Biochemist: The target is the FliG C-terminal domain-containing flagellar motor switch protein from Chloroflexota.

Target sequence: MANLDRILTLTDHNIQFWLRTIDEQDLLNGMVGVSAEVRQRVGNNLSPRAKVAVRDYVEAHSDLNQHIIDASIARLESALNMIR

Starting binder: NDDLEIVSSNRAGSRSGKGSLFSLAYILAKPNEDPNIVREVDLKRLNDDEVLAEHFRVDEETEEDELIGEVIIPVSDVTEEELVEKVVEFANQ

Every structure and outcome here is computed, not measured.

Tell me whether leucine in place of the binder's Asn10 affects binding.

Structural biologist: It doesn't appear to in the predictions, so the starting design remains the incumbent. Both side chains rest against the target's Asn45, Leu46 and Ser47. Asparagine's hydrogen bond to the Leu46 backbone goes, apparently at little net cost.

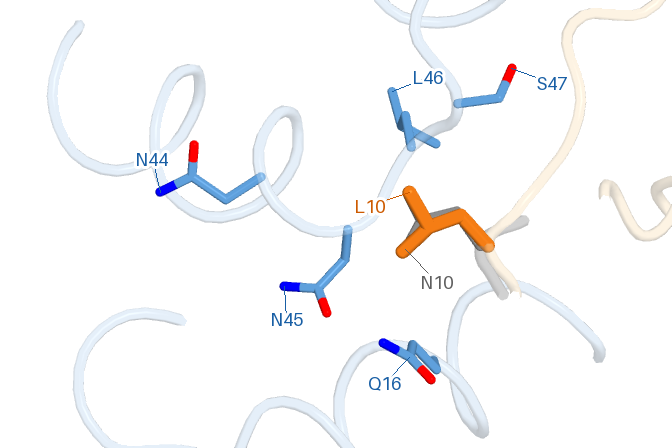
Leucine in place of Asn10 near target Asn45, Leu46 and Ser47, with old side chains gray, new ones orange and target residues blue. Only one of the repeated predictions is pictured each time, with dashes for its possible hydrogen bonds; only those that persist from model to model count as bonds in the text.

Biochemist: Would the variant with tryptophan in place of Glu63 be expected to bind less well than the incumbent?

Structural biologist: Yes, weaker binding is predicted. Tryptophan keeps the contact with target Val52 and adds Pro48, but cannot replace glutamate's salt bridge to Arg55. The binder also shifts, and its Ser14 loses a backbone hydrogen bond to target Glu24.

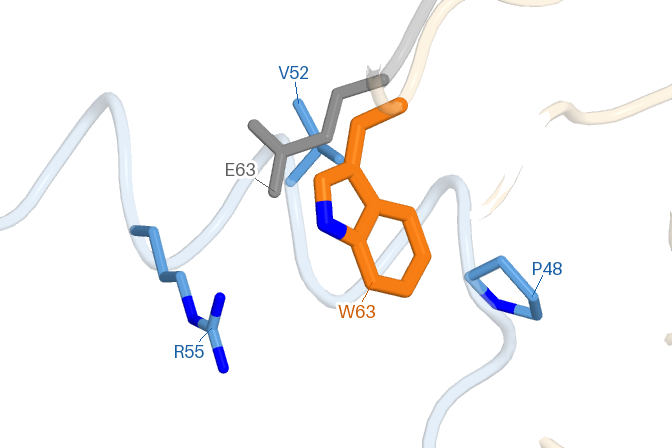
Tryptophan in place of Glu63, with target Pro48, Val52 and Arg55.

Biochemist: Do tyrosine in place of Asn10 and glutamine in place of Arg11 together disrupt association?

Structural biologist: No, they are predicted to promote it, giving a new incumbent. Tyrosine covers the same target patch as asparagine, without the hydrogen bond. Position 11 gives up target Leu19, Leu46 and backbone pairing with Asn45 and Ser47, and lies against Arg20 instead. As the binder shifts, its Gly13 pairs with the target's Leu19 backbone, its Phe22 meets Ala50, and its Ser14 releases Glu24. Neither mutation can be credited alone.

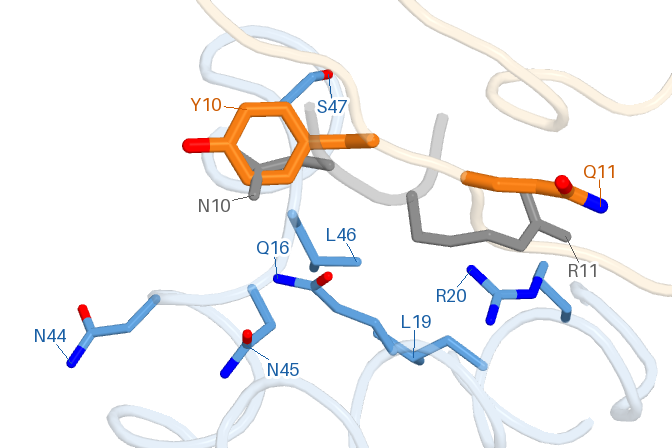
Tyrosine in place of Asn10 and glutamine in place of Arg11, with target Leu19, Arg20 and Leu46.

Biochemist: Gain, loss or no change from valine in place of Phe22?

Structural biologist: A predicted loss. The phenylalanine ring reaches from a binder loop to target Ala50. Valine, probably too short, makes no lasting contact.

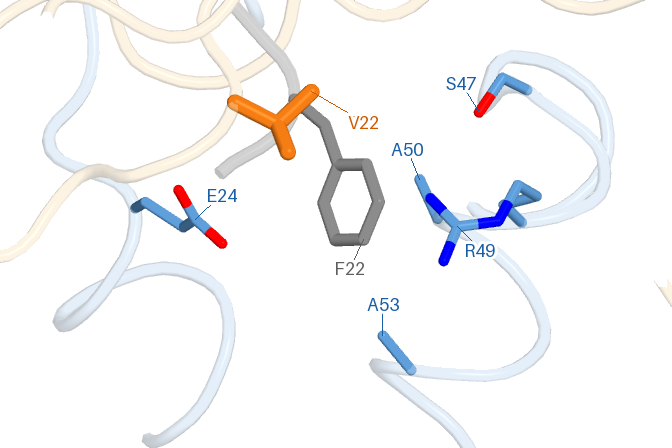
Valine in place of Phe22, with target Glu24 and Ala50.

Biochemist: Suppose valine were present in place of Ala12. Would this be a poorer binder?

Structural biologist: No, a far better one by prediction, and it becomes the incumbent. Alanine only grazes target Leu19 and Leu46, whereas valine settles against Glu24 and Leu27 on a target helix. The extra nonpolar bulk plausibly fills spare room, outweighing the contact binder Ile27 loses with target Pro48.

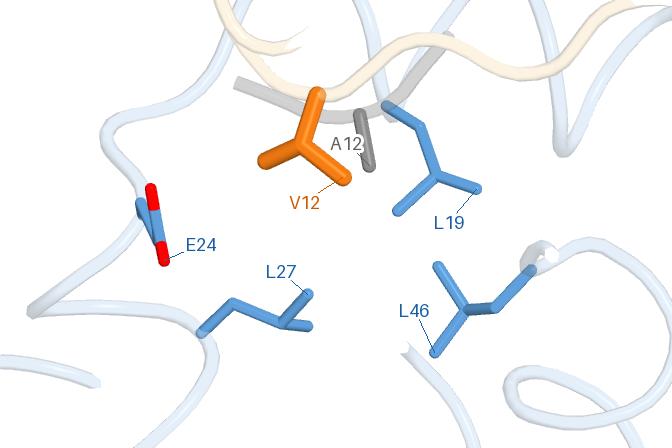
Valine in place of Ala12, with target Leu19, Glu24, Leu27 and Leu46.

Biochemist: Does phenylalanine in place of Glu40 impair binding?

Structural biologist: Yes, severely in the predictions, which no longer place the binder reliably. From its strand, glutamate hydrogen-bonds to target Ser47 and the Arg49 backbone while lying against Arg49. A phenyl ring cannot make those bonds.

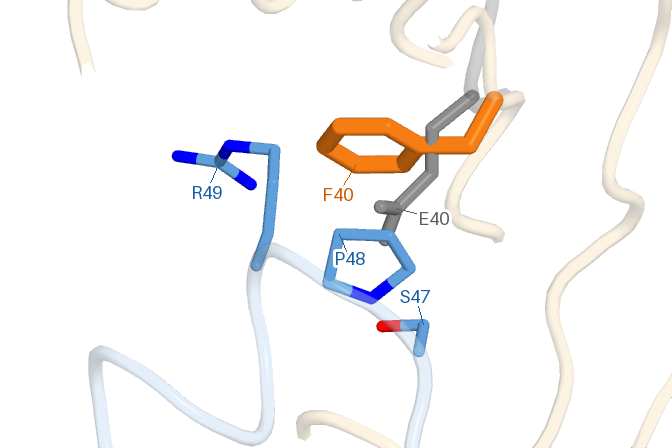
Phenylalanine in place of Glu40, overlaid on the earlier pose, with target Ser47, Pro48 and Arg49.

Biochemist: Tell me whether tryptophan in place of Arg45 affects binding.

Structural biologist: It seems to: predicted binding improves, and the mutation joins the incumbent. Neither side chain touches the target consistently, but binder Ile27 and Val38 now sit against target Pro48. Any benefit is presumably indirect, perhaps through the seating of the binder's strands.

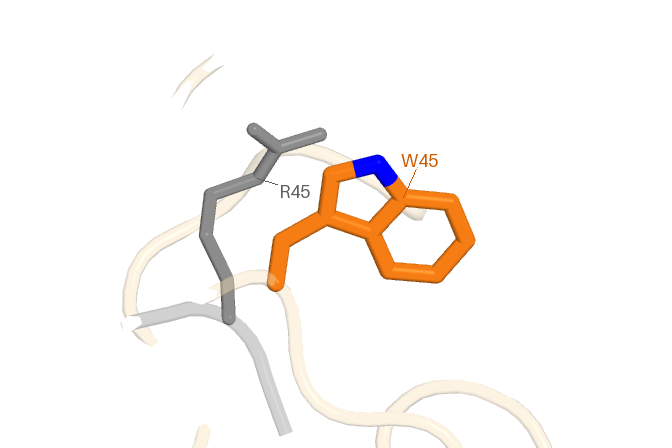
Tryptophan in place of Arg45, with no target residue close enough to draw.

Biochemist: Would the variant with isoleucine in place of Phe22 be expected to bind less well?

Structural biologist: Yes, much weaker binding is predicted. Isoleucine retains target Ala50 and adds Glu24, so the contacts don't explain it. A branched side chain may suit this loop less than a flat ring.

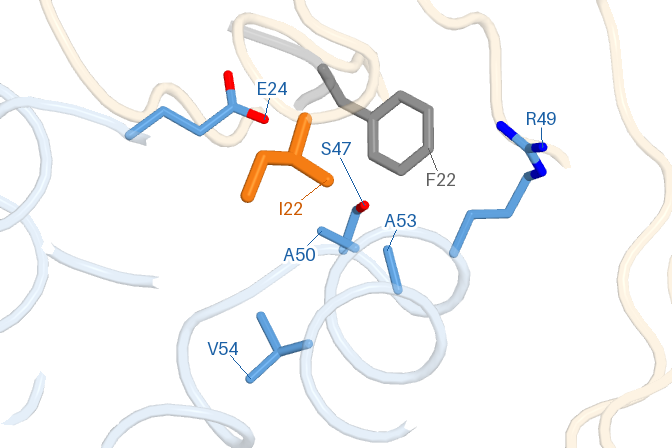
Isoleucine in place of Phe22, with target Glu24 and Ala50.

Biochemist: Do phenylalanine in place of Ser23 and serine in place of Ala25 disrupt association?

Structural biologist: Yes, in the model. Position 23 stays off the target, and position 25 only brushes target Ser47 either way. Binder Ile27 and Val38 lose target Pro48, though this step can't say which mutation is responsible.

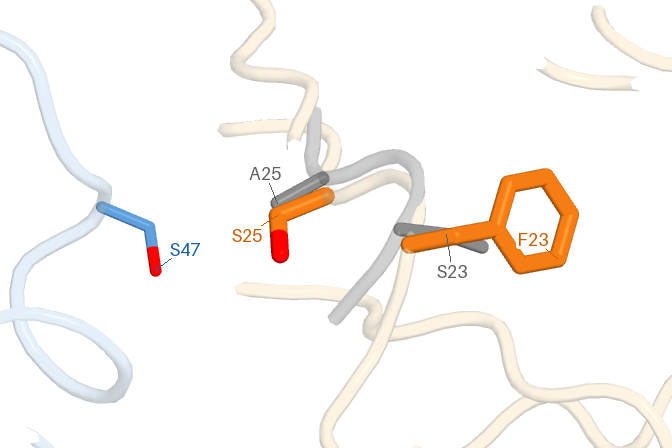
Phenylalanine in place of Ser23 and serine in place of Ala25, with target Ser47.

Biochemist: Gain, loss or no change from tryptophan in place of Phe22?

Structural biologist: A computed loss. The larger ring keeps target Ala50 and also reaches Glu24, Leu28 and Ala53. Wider contact doesn't help, which suggests that fit matters more than area here.

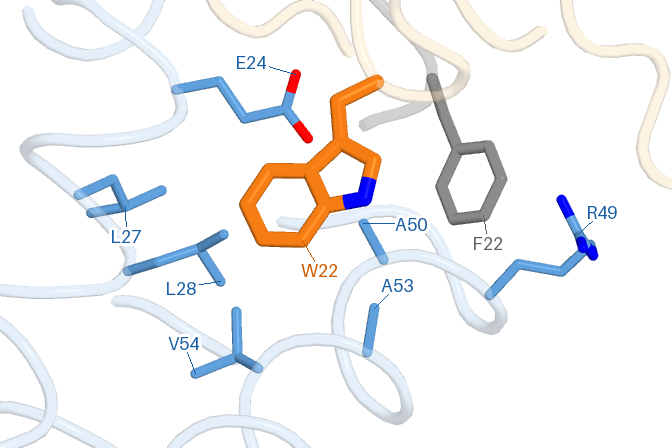
Tryptophan in place of Phe22, with target Glu24, Leu28, Ala50 and Ala53.

Biochemist: Suppose we had phenylalanine in place of Ser23 and valine in place of Ile27. A poorer binder?

Structural biologist: Yes, a poorer one is expected. Position 23 again finds no steady partner, and the shorter valine only skims target Pro48, where isoleucine made proper contact. Either mutation could contribute.

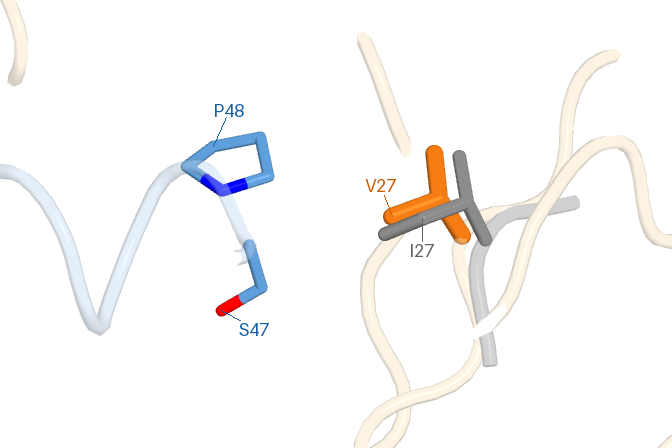
Valine in place of Ile27, with target Ser47 and Pro48.

Biochemist: Does phenylalanine in place of Ser23 impair binding by itself?

Structural biologist: Yes, predicted binding is impaired. Like serine, the ring has no stable target contact, yet binder Ile27 and Val38 come away from target Pro48. This mutation could therefore account for both paired losses, perhaps by reshaping its loop.

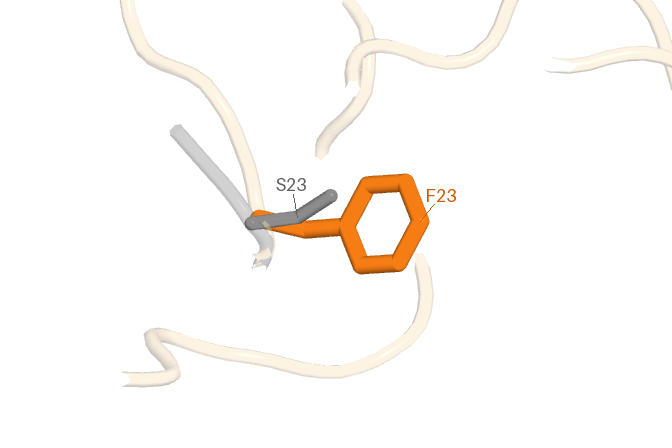
Phenylalanine in place of Ser23, with no target residue within drawing range.

Biochemist: Tell me whether glutamine in place of Glu40 affects binding.

Structural biologist: It seems to: predicted binding weakens sharply, and no dependable pose emerges. Glutamine is close to glutamate in size but neutral. Taken with phenylalanine, this suggests that target Ser47 and Arg49 call for a carboxylate, a strong hydrogen-bond acceptor that also complements arginine's charge.

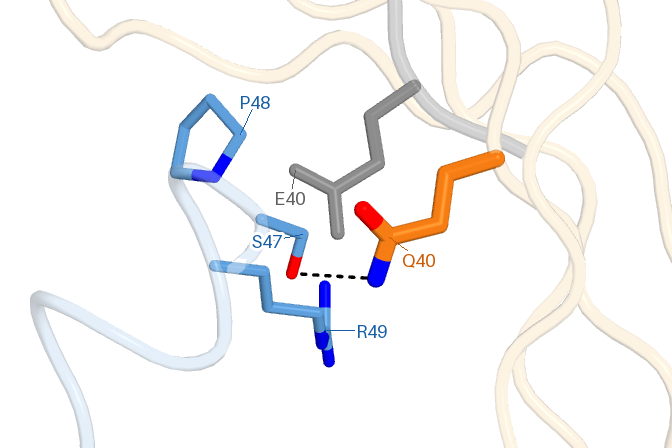
Glutamine in place of Glu40, with target Ser47, Pro48 and Arg49.

Biochemist: Would the variant with glycine in place of Leu21 be expected to bind less well than the incumbent?

Structural biologist: Yes, that is the prediction. Leucine leans on target Ala50, while glycine merely grazes Glu24. It removes nonpolar contact and may loosen the loop.

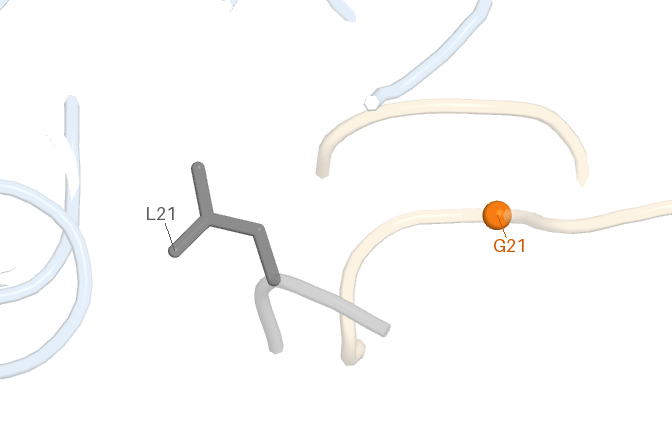
Glycine in place of Leu21, with the old binder overlaid on the new pose and no target residue near enough to draw.

Biochemist: Does isoleucine in place of Phe22, with phenylalanine in place of Ser23, disrupt association?

Structural biologist: Yes, modelled association is disrupted. Position 22 loses target Ala50, position 23 gains nothing, and binder Ile27 and Val38 leave target Pro48. The drop is smaller than with isoleucine alone, so the penalties don't simply add.

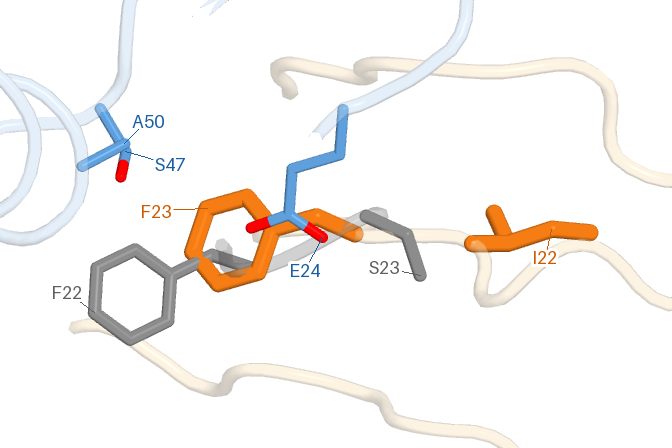
Isoleucine in place of Phe22 and phenylalanine in place of Ser23, with the old binder overlaid on the new pose, near target Glu24 and Ala50.

Biochemist: Gain, loss or no change from alanine in place of Ser14?

Structural biologist: A large predicted loss. Both residues make only glancing contact with target Arg20, but binder Val12 slips off target Leu27. The serine hydroxyl may help hold the loop that positions Val12.

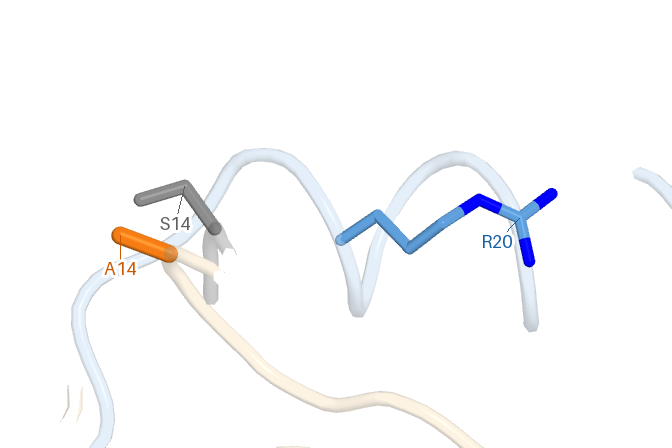
Alanine in place of Ser14, with target Arg20.

Biochemist: Suppose methionine were present in place of Gly13. Would this be a poorer binder?

Structural biologist: Yes, a far poorer one in the model. Glycine's backbone hydrogen bond to target Leu19 vanishes, and methionine finds no replacement. Binder Val12 also loses target Leu27, and binder Val38 loses Pro48. The loop may need a shape or close approach that glycine permits.

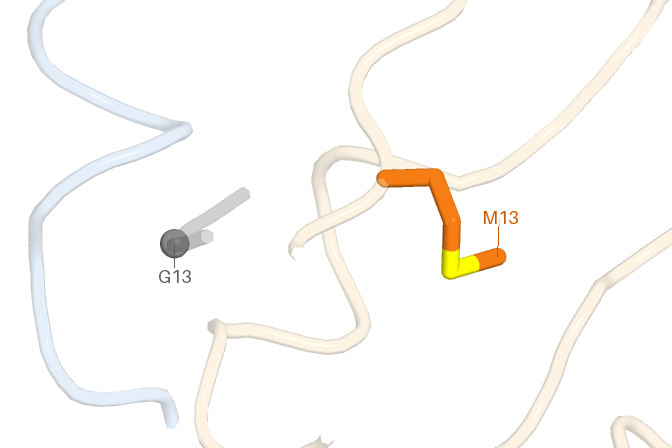
Methionine in place of Gly13, with the old binder overlaid on the new pose and no target residue near enough to draw.

Biochemist: Do lysine in place of Phe22 and serine in place of Phe56 impair binding?

Structural biologist: Yes, the predicted impairment is large. Lysine trades contact with target Ala50 for a positive charge near Arg49, probably repulsive. Serine hydrogen-bonds to that arginine, where Phe56 lay against it. Binder Ser23, Glu54 and Val58 gain contacts with target Glu24, Arg49 and Pro48 respectively, while binder Ser20 loses Glu24 and Ile27 loses Pro48. The two mutations' shares can't be separated.

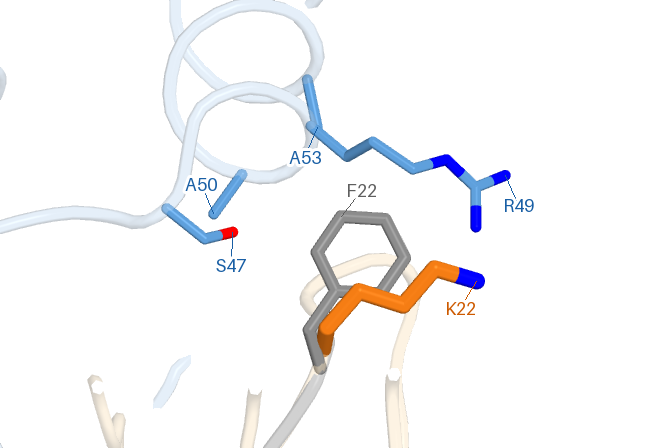
Lysine in place of Phe22, with target Arg49 and Ala50.

Biochemist: Tell me whether phenylalanine in place of Tyr10, with asparagine in place of Gln11, affects binding.

Structural biologist: It seems to: predicted binding weakens greatly. Phenylalanine keeps tyrosine's contacts with target Asn45, Leu46 and Ser47, but the shorter asparagine only brushes Gln16 and Arg20. Binder Val12 loses both target Glu24 and Leu27. Either trimmed side chain might unseat it.

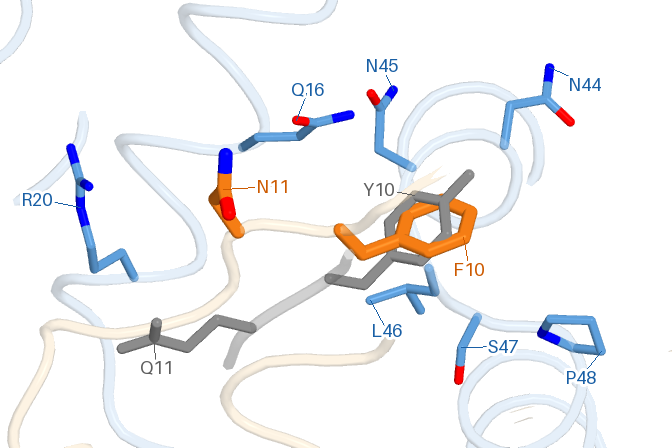
Phenylalanine in place of Tyr10 and asparagine in place of Gln11, with target Gln16, Arg20 and Leu46.

Biochemist: Which design comes out best overall?

Structural biologist: The incumbent carrying Tyr10, Gln11, Val12 and Trp45. It is predicted to bind far better than the starting design, with a confidently modelled interface.

Final binder: NDDLEIVSSYQVGSRSGKGSLFSLAYILAKPNEDPNIVREVDLKWLNDDEVLAEHFRVDEETEEDELIGEVIIPVSDVTEEELVEKVVEFANQ

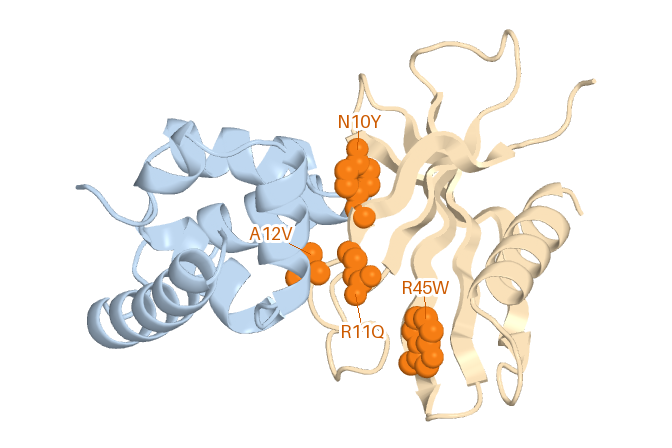
The final complex, with the target pale blue, the binder pale orange and side chains that differ from the start as orange spheres.

Biochemist: So what does this target want from a binder?

Structural biologist: The predictions favor acidic side chains around its Ser47, Arg49 and Arg55, above all binder Glu40, along with Glu63. Binder Asp42 and Asp65 also form salt bridges to Arg49, though neither is varied here. Binder Phe56 and Val58 flank that arginine, and Ile27 and Val38 supply nonpolar contact with target Pro48.

At the target's Leu19, Glu24 and Leu27, they favor the compact, nonpolar binder Val12, with Gly13 for backbone pairing and Ser14 alongside, preceded by Tyr10 and Gln11 as a pair. Target Ala50 is best met by binder Leu21 and Phe22, and Trp45 appears to help indirectly.

They argue against neutralizing binder positions 40 or 63, adding bulk at 13 or 23, stripping down 14 or 21, and replacing Phe22 with something branched or larger. Positive charge near target Arg49 is probably best avoided too.